The target is an RNA polymerase sigma-70 domain-containing protein from Pseudomonadota.

Target sequence: MREDSTRRLQLALEGLDERSRDILQRRWLADSKETLHDLADVYGVSAERIRQLEKNAMKKLRQKMGEPMVA

Starting nanobody, numbered sequentially along the chain: EVQLLESGGGLVQPGGSLRLSCAASGFTFSTYNMSWVRQAPGKGPEWVSGINYIFLTTYYADSVKGRFTISRDNSKNTLYLQMNSLRAEDTAVYYCARDDPDRDMGYVDYRGQGTLVTVSS

Co-folded model of the target and the binder:
């Protein structure tokens, strides 16, 4: 179960565009979690824009993983 | 309505262990990052630990790293905090908290009533 879910996550991440993958990796998978403001500085955009990009990336990731809608 | 109900608090000696549970209802638990926040007597709230809902990666305040373990069971809508090597300074009311999806982890939009953990000789 864990290995299968880990494999699904890995494949879904690789299926994202580079920016979306970078945002999720820096925000959640790196040893030191970066804030919305940190990424805003990196990309030269507002923190609100990073929030929107992250939300869209998470939505795409969840869809690629085949998450069930309801039980 | 969102409900978060903590349990498992109590009195424990220094060096001891305790496991907190949080039963969640009224929202889709599996789609939210979750946190534990504590408030020691006479102090402001302190974020303790968080867990991401997709990656299941875990995060800890420096004060608890290596001693506390956050986990979740989405099939039971339950969040856990395993607390080991407890110290007097860990004495606090511990709150289960749902992270605001529009902000960084640690910015919560709902928290429970809390469960008291007292670490004393």
């Amino acid at each position: 179960m864990r290995e299968d879910s880990t494999r699904r996550l890995q494949l879904a991440l690789e299926g994202l565009d580079e920016r979306s993958r970078d945002i999720l990796q820096r925000r959640w998978l790196a040893d030191s979690k970066e804030t919305l403001h940190d990424l805003a500085d990196v990309y030269g955009v507002s923190a609100e824009r990073i929030r929107q990009l992250e939300k869209n990336a998470m939505k795409k990731l969840r869809q690629k993983m085949g998450e069930p809608m309801v039980a | 309505e969102v409900q978060l109900l903590e349990s498992g608090g109590g009195l424990v000696q220094p060096g001891g262990s305790l496991r907190l549970s949080c039963a969640a209802s009224g929202f889709t638990f599996s789609t939210y990052n979750m946190s534990w926040v504590r408030q020691a007597p006479g102090k402001g709230p302190e974020w303790v630990s968080g867990i991401n809902y997709i990656f299941l990666t875990t995060y800890y305040a420096d004060s608890v790293k290596g001693r506390f373990t956050i986990s979740r069971d989405n099939s039971k809508n339950t969040l856990y905090l395993q607390m080991n090597s407890l110290r007097a300074e860990d004495t606090a009311v511990y709150y289960c908290a749902r992270d605001d999806p529009d902000r960084d982890m640690g910015y919560v939009d709902y928290r429970g009533q809390g469960t008291l953990v007292t670490v004393s000789s």

Every structure and binding outcome described here is computed rather than measured.

## Step 1: Tyr53Leu

The binder's Tyr53, in CDR2, rests against Met58 on a target helix. Relative to the starting design, Tyr53Leu is predicted to make a poorer binder. The variant has no reliable pose, but leucine may cover the methionine less well than a flat ring does. Tyrosine stays.

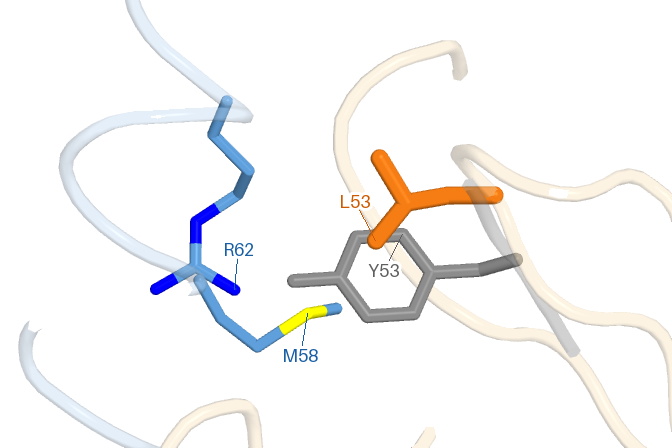
Tyr53Leu, with the old side chain gray, the new one orange, and target Met58 and Arg62 blue. Throughout, dashed lines are the polar contacts of just the one model drawn; some don't hold up in repeat predictions, and the text doesn't count them.

## Step 2: Asp104Asn

In CDR3, Asp104 forms a salt bridge with target Arg27, touches Thr35 and Leu36, and hydrogen-bonds to the Leu36 backbone. In the Asp104Asn variant, the modelled hold on the target is weaker, so aspartate stays. The pose is uncertain, but since asparagine is nearly the same shape, the lost charge is the likely cause.

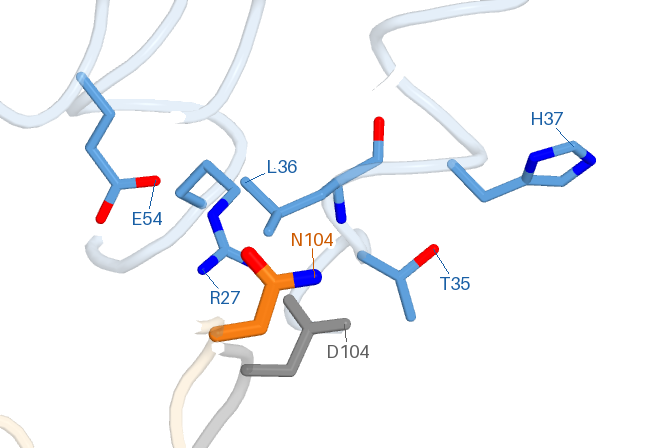
Asp104Asn laid onto the earlier pose, near target Arg27, Thr35 and Leu36.

## Step 3: Asn52His

Asn52 of CDR2 lies against target Trp28. Swap in Asn52His and the nanobody is predicted to bind more strongly, becoming the running best. Histidine keeps Trp28 and also reaches target Met58, while the binder's Ile54 trades target Leu61 for Arg62. The small ring probably helps by bridging two helical side chains.

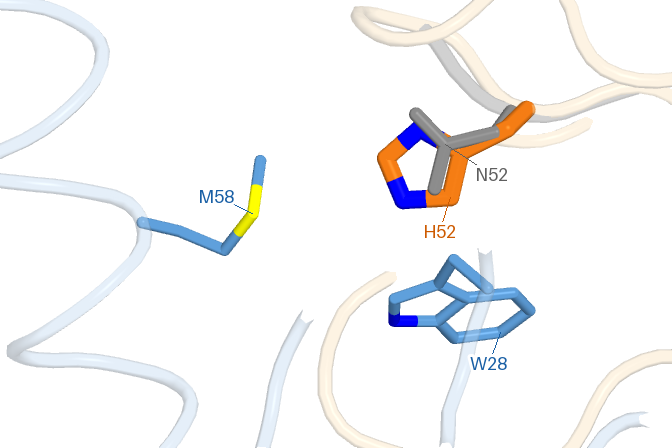
Asn52His with target Trp28 and Met58.

## Step 4: His52Phe

His52Phe replaces the histidine that now spans target Trp28 and Met58. My expectation from the model is that it greatly weakens binding, and histidine stays. No convincing pose emerges; the site may not accept a larger ring without polar nitrogens.

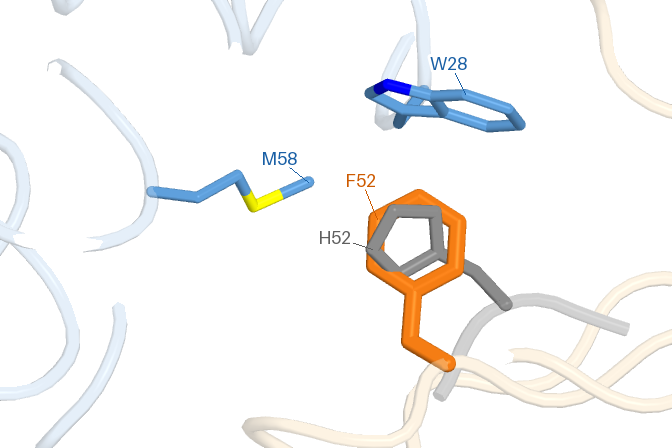
His52Phe beside target Trp28 and Met58.

## Step 5: His52Gly/Pro101Gly

This pair removes the His52 ring from target Trp28 and Met58 and replaces CDR3's Pro101, which only grazes target Trp28 and Glu54. Relative to the running best, His52Gly/Pro101Gly makes a far poorer predicted binder, and neither replacement is kept. The model cannot place it reliably. Lost packing and floppier loops could both contribute, and their effects cannot be separated.

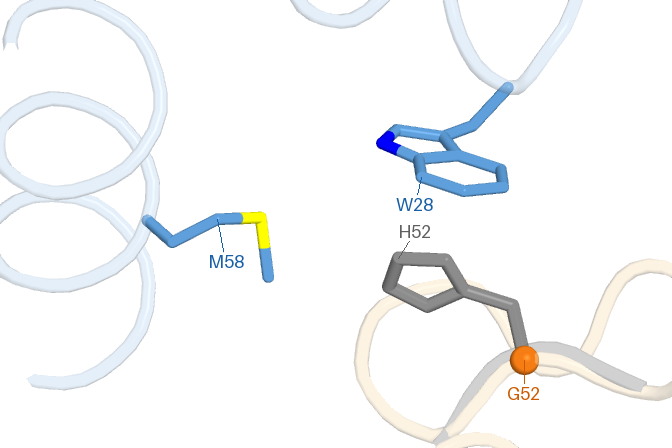
His52Gly laid onto the earlier pose, with target Trp28 and Met58.

## Step 6: Leu56Gly

Leu56 in CDR2 makes no consistent contact with the target. In the Leu56Gly variant, the computed hold is weaker, so leucine stays. Glycine makes no consistent contact either, but in CDR3, Asp102 loses its packing against target Arg51 and Asp104 its hydrogen bond to target Leu36. Perhaps a more flexible CDR2 changes how the whole binder sits.

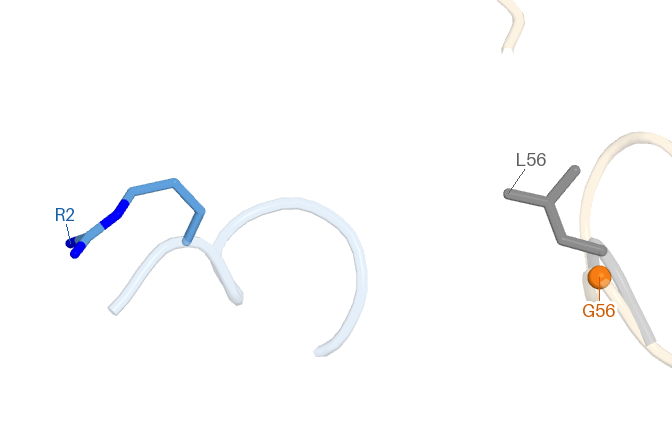
Leu56Gly with target Arg2.

## Step 7: Asp104Met

The binder's Asp104 still pairs with target Arg27, touches Thr35 and hydrogen-bonds to the Leu36 backbone. Swap in Asp104Met and predicted binding ends up much weaker, so the replacement is dropped. There is no dependable pose, but methionine lacks the carboxylate that presumably suits this polar site.

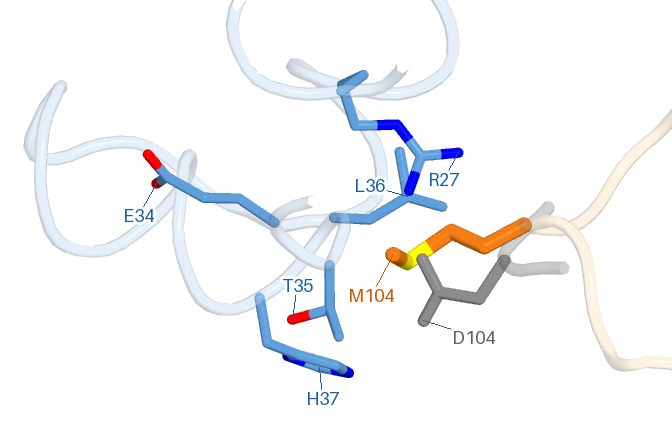
Asp104Met laid onto the earlier pose, near target Arg27, Thr35 and Leu36.

## Step 8: His52Tyr

His52Tyr puts a hydroxyl-bearing ring where histidine meets target Trp28 and Met58. My reading of the prediction is that it weakens binding sharply, and histidine stays. The pose is unresolved, but added polarity does not rescue a six-membered ring, which points toward size or shape.

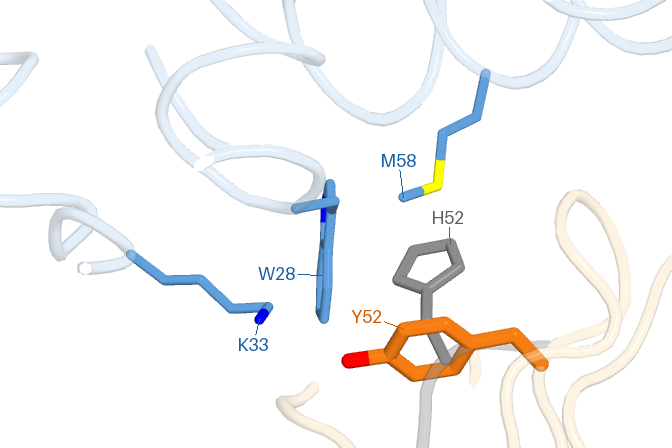
His52Tyr with target Trp28, Lys33 and Met58.

## Step 9: His52Trp

His52Trp brings the largest side chain to histidine's place against target Trp28 and Met58. Relative to the running best, it makes a much poorer binder in the model and is discarded. No trustworthy pose shows why, though crowding would fit all three larger aromatics.

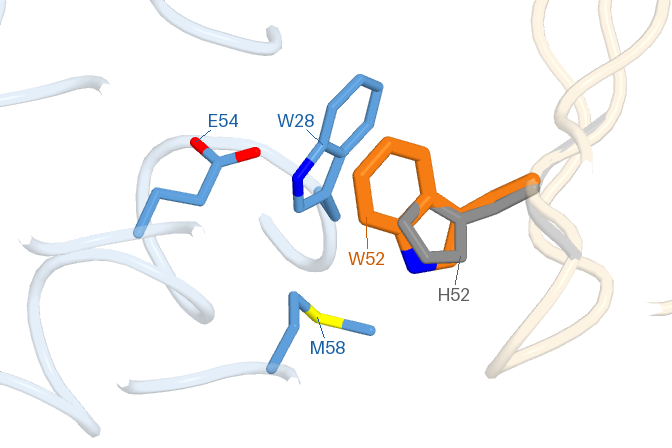
His52Trp laid onto the earlier pose, with target Trp28, Glu54 and Met58.

## Step 10: Thr57Leu

Thr57 of CDR2 just brushes target Trp28 and Leu29. In the Thr57Leu variant, the predicted hold is far weaker, and threonine stays. The variant has no settled pose, and such light contacts do not explain the loss. Threonine's small size or hydroxyl may matter.

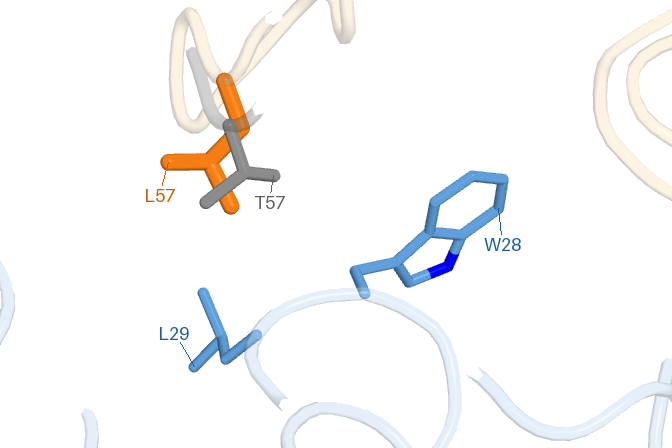
Thr57Leu beside target Trp28 and Leu29.

## Step 11: Tyr53Arg

The binder's Tyr53 still leans on target Met58. Swap in Tyr53Arg and the nanobody comes out a weaker binder in the calculation, so tyrosine stays. Arginine scarcely reaches Met58, suggesting that lost packing is the cost.

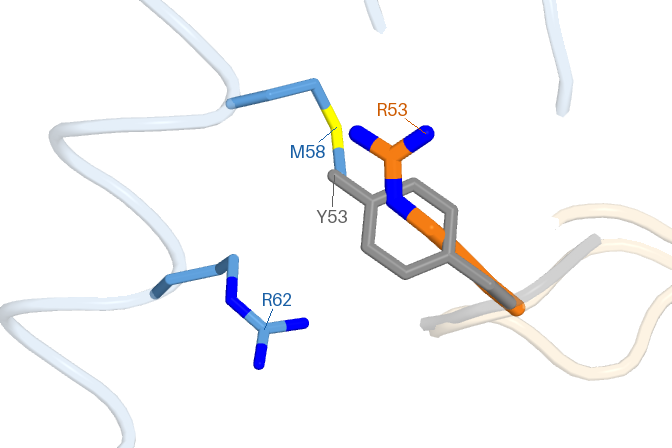
Tyr53Arg with target Met58 and Arg62.

## Step 12: Tyr53Asp

Tyr53Asp exchanges the same ring on target Met58 for a short acid. I expect from the model that it weakens binding, and tyrosine again stays. Aspartate gains a salt bridge with target Arg62 but gives up Met58, while the binder's Asp104 loses target Thr35 and the Leu36 hydrogen bond. The new charge pair apparently cannot repay those losses.

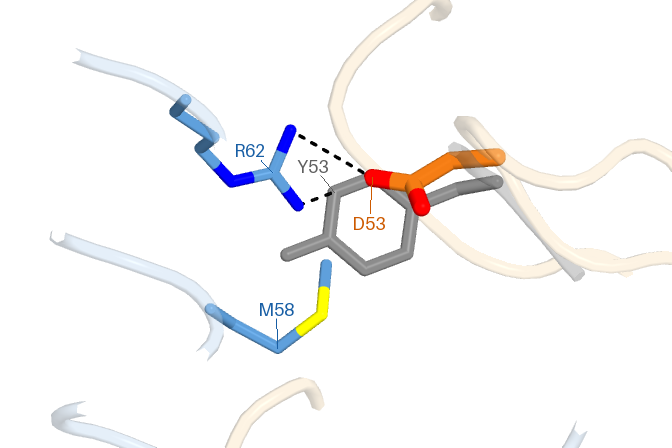
Tyr53Asp with target Met58 and Arg62.

## Step 13: Asn33Asp/Met105Arg

Asn33 in CDR1 grazes target Trp28, and Met105 in CDR3 packs against it. Relative to the running best, Asn33Asp/Met105Arg makes a better predicted binder, and both replacements carry forward.

Asp33 still only grazes Trp28. Arg105 lies against target Trp28 and Lys33 and hydrogen-bonds to the backbones of Arg27, Lys33 and Glu34, despite Arg27's nearby positive charge. The binder's Asp102 gains a salt bridge with target Arg51, while its Tyr59 loses contact with target Lys33 and a hydrogen bond to the Trp28 backbone. Arginine's ability to engage backbone carbonyls is a plausible explanation, but neither replacement is tested alone.

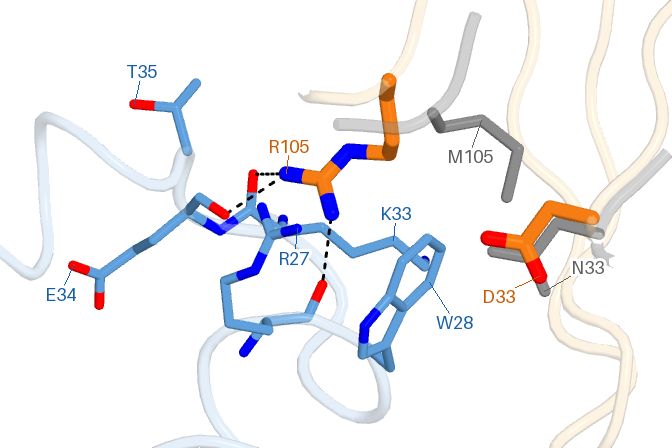
Asn33Asp/Met105Arg with target Arg27, Trp28, Lys33 and Glu34.

## Step 14: Ile54Phe

Ile54 in CDR2 touches target Met58 and Arg62. In the Ile54Phe variant, the modelled hold is stronger, making it the running best. Phenylalanine keeps both contacts and adds target Leu61, Met65 and Pro68, and the binder's Leu56 now meets Met69, Val70 and Ala71 in the target's tail. The ring probably fills a hydrophobic patch that isoleucine only partly covers.

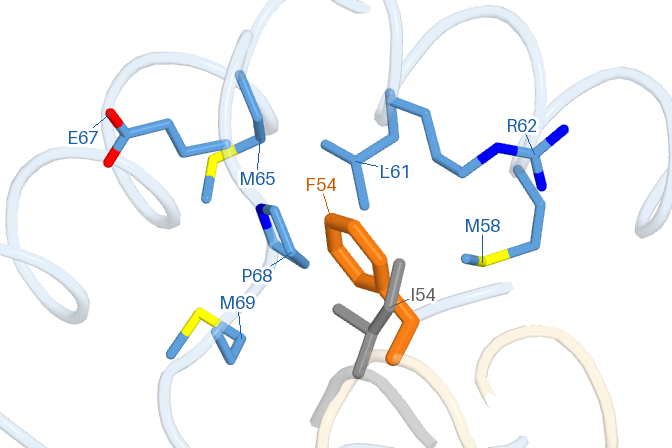
Ile54Phe among target Met58, Leu61, Arg62, Met65 and Pro68.

## Step 15: Phe54His

The binder's Phe54 now covers the target from Met58 to Pro68. Swap in Phe54His and predicted binding ends up far weaker, so phenylalanine stays. The placement is unreliable, but a smaller, polar ring would likely pay to shed water on this largely greasy surface.

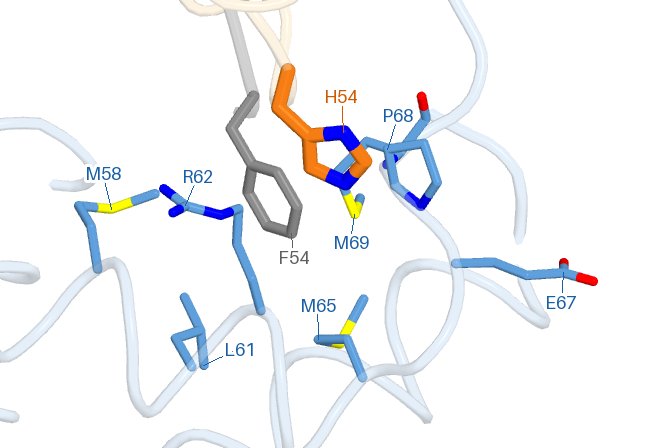
Phe54His laid onto the earlier pose, among target Met58, Leu61, Arg62, Met65 and Pro68.

## Step 16: Arg103Pro

Arg103 in CDR3 makes only glancing contact with target Arg51. My reading of the model is that Arg103Pro greatly weakens binding, and arginine stays. No clear pose results, and that contact hardly explains the loss. Proline may distort the backbone that positions the binder's Asp102 and Asp104.

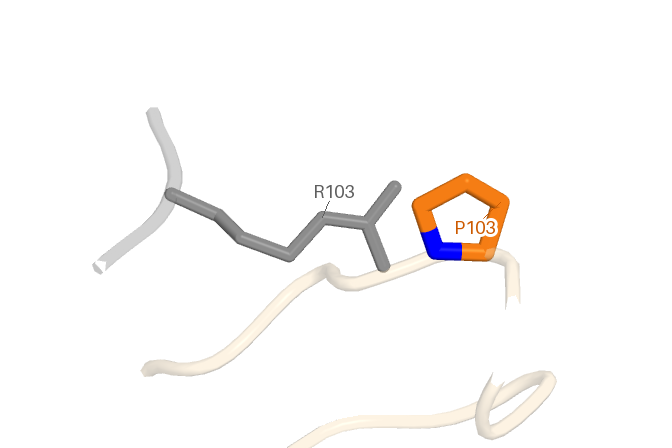
Arg103Pro laid onto the earlier pose, with no target residue close enough to draw.

## What the predictions favor

The best design overall carries Asn33Asp/Asn52His/Ile54Phe/Met105Arg. It is predicted to bind far better than the start, with a confidently modelled interface.

Final sequence: EVQLLESGGGLVQPGGSLRLSCAASGFTFSTYDMSWVRQAPGKGPEWVSGIHYFFLTTYYADSVKGRFTISRDNSKNTLYLQMNSLRAEDTAVYYCARDDPDRDRGYVDYRGQGTLVTVSS

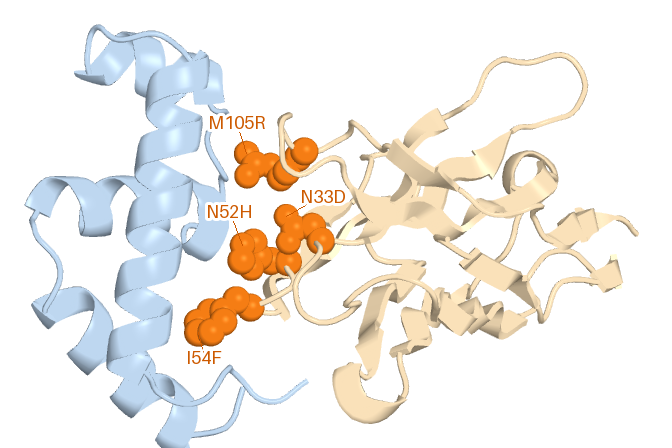
The final complex, with the target pale blue, the binder pale orange, and side chains that differ from the start as orange spheres.

The predictions favor a CDR2 that covers the target's hydrophobic surface. Phe54 lies along the helix bearing Met58 and Met65, Leu56 meets the tail, and Phe55, never varied, contacts target Leu9, Leu24, Trp28, Leu29, Met58 and Leu61. Position 52 does best with a compact histidine between target Trp28 and Met58, and position 53 with tyrosine. In the final model, the binder's Thr57 hydrogen-bonds to the Trp28 backbone and its Tyr59 packs against that tryptophan.

In CDR3, they favor charged side chains: Asp102 facing target Arg51, Asp104 facing target Arg27 and the Leu36 backbone, and Arg105, tested only alongside Asp33, reaching the target's backbone.

They disfavor larger aromatics at binder position 52, a polar ring at 54, leucine at 57 and loss of the acid at 104. Glycine at 56 and proline at 103 also lower predicted binding, so a residue with little target contact is not necessarily free to change.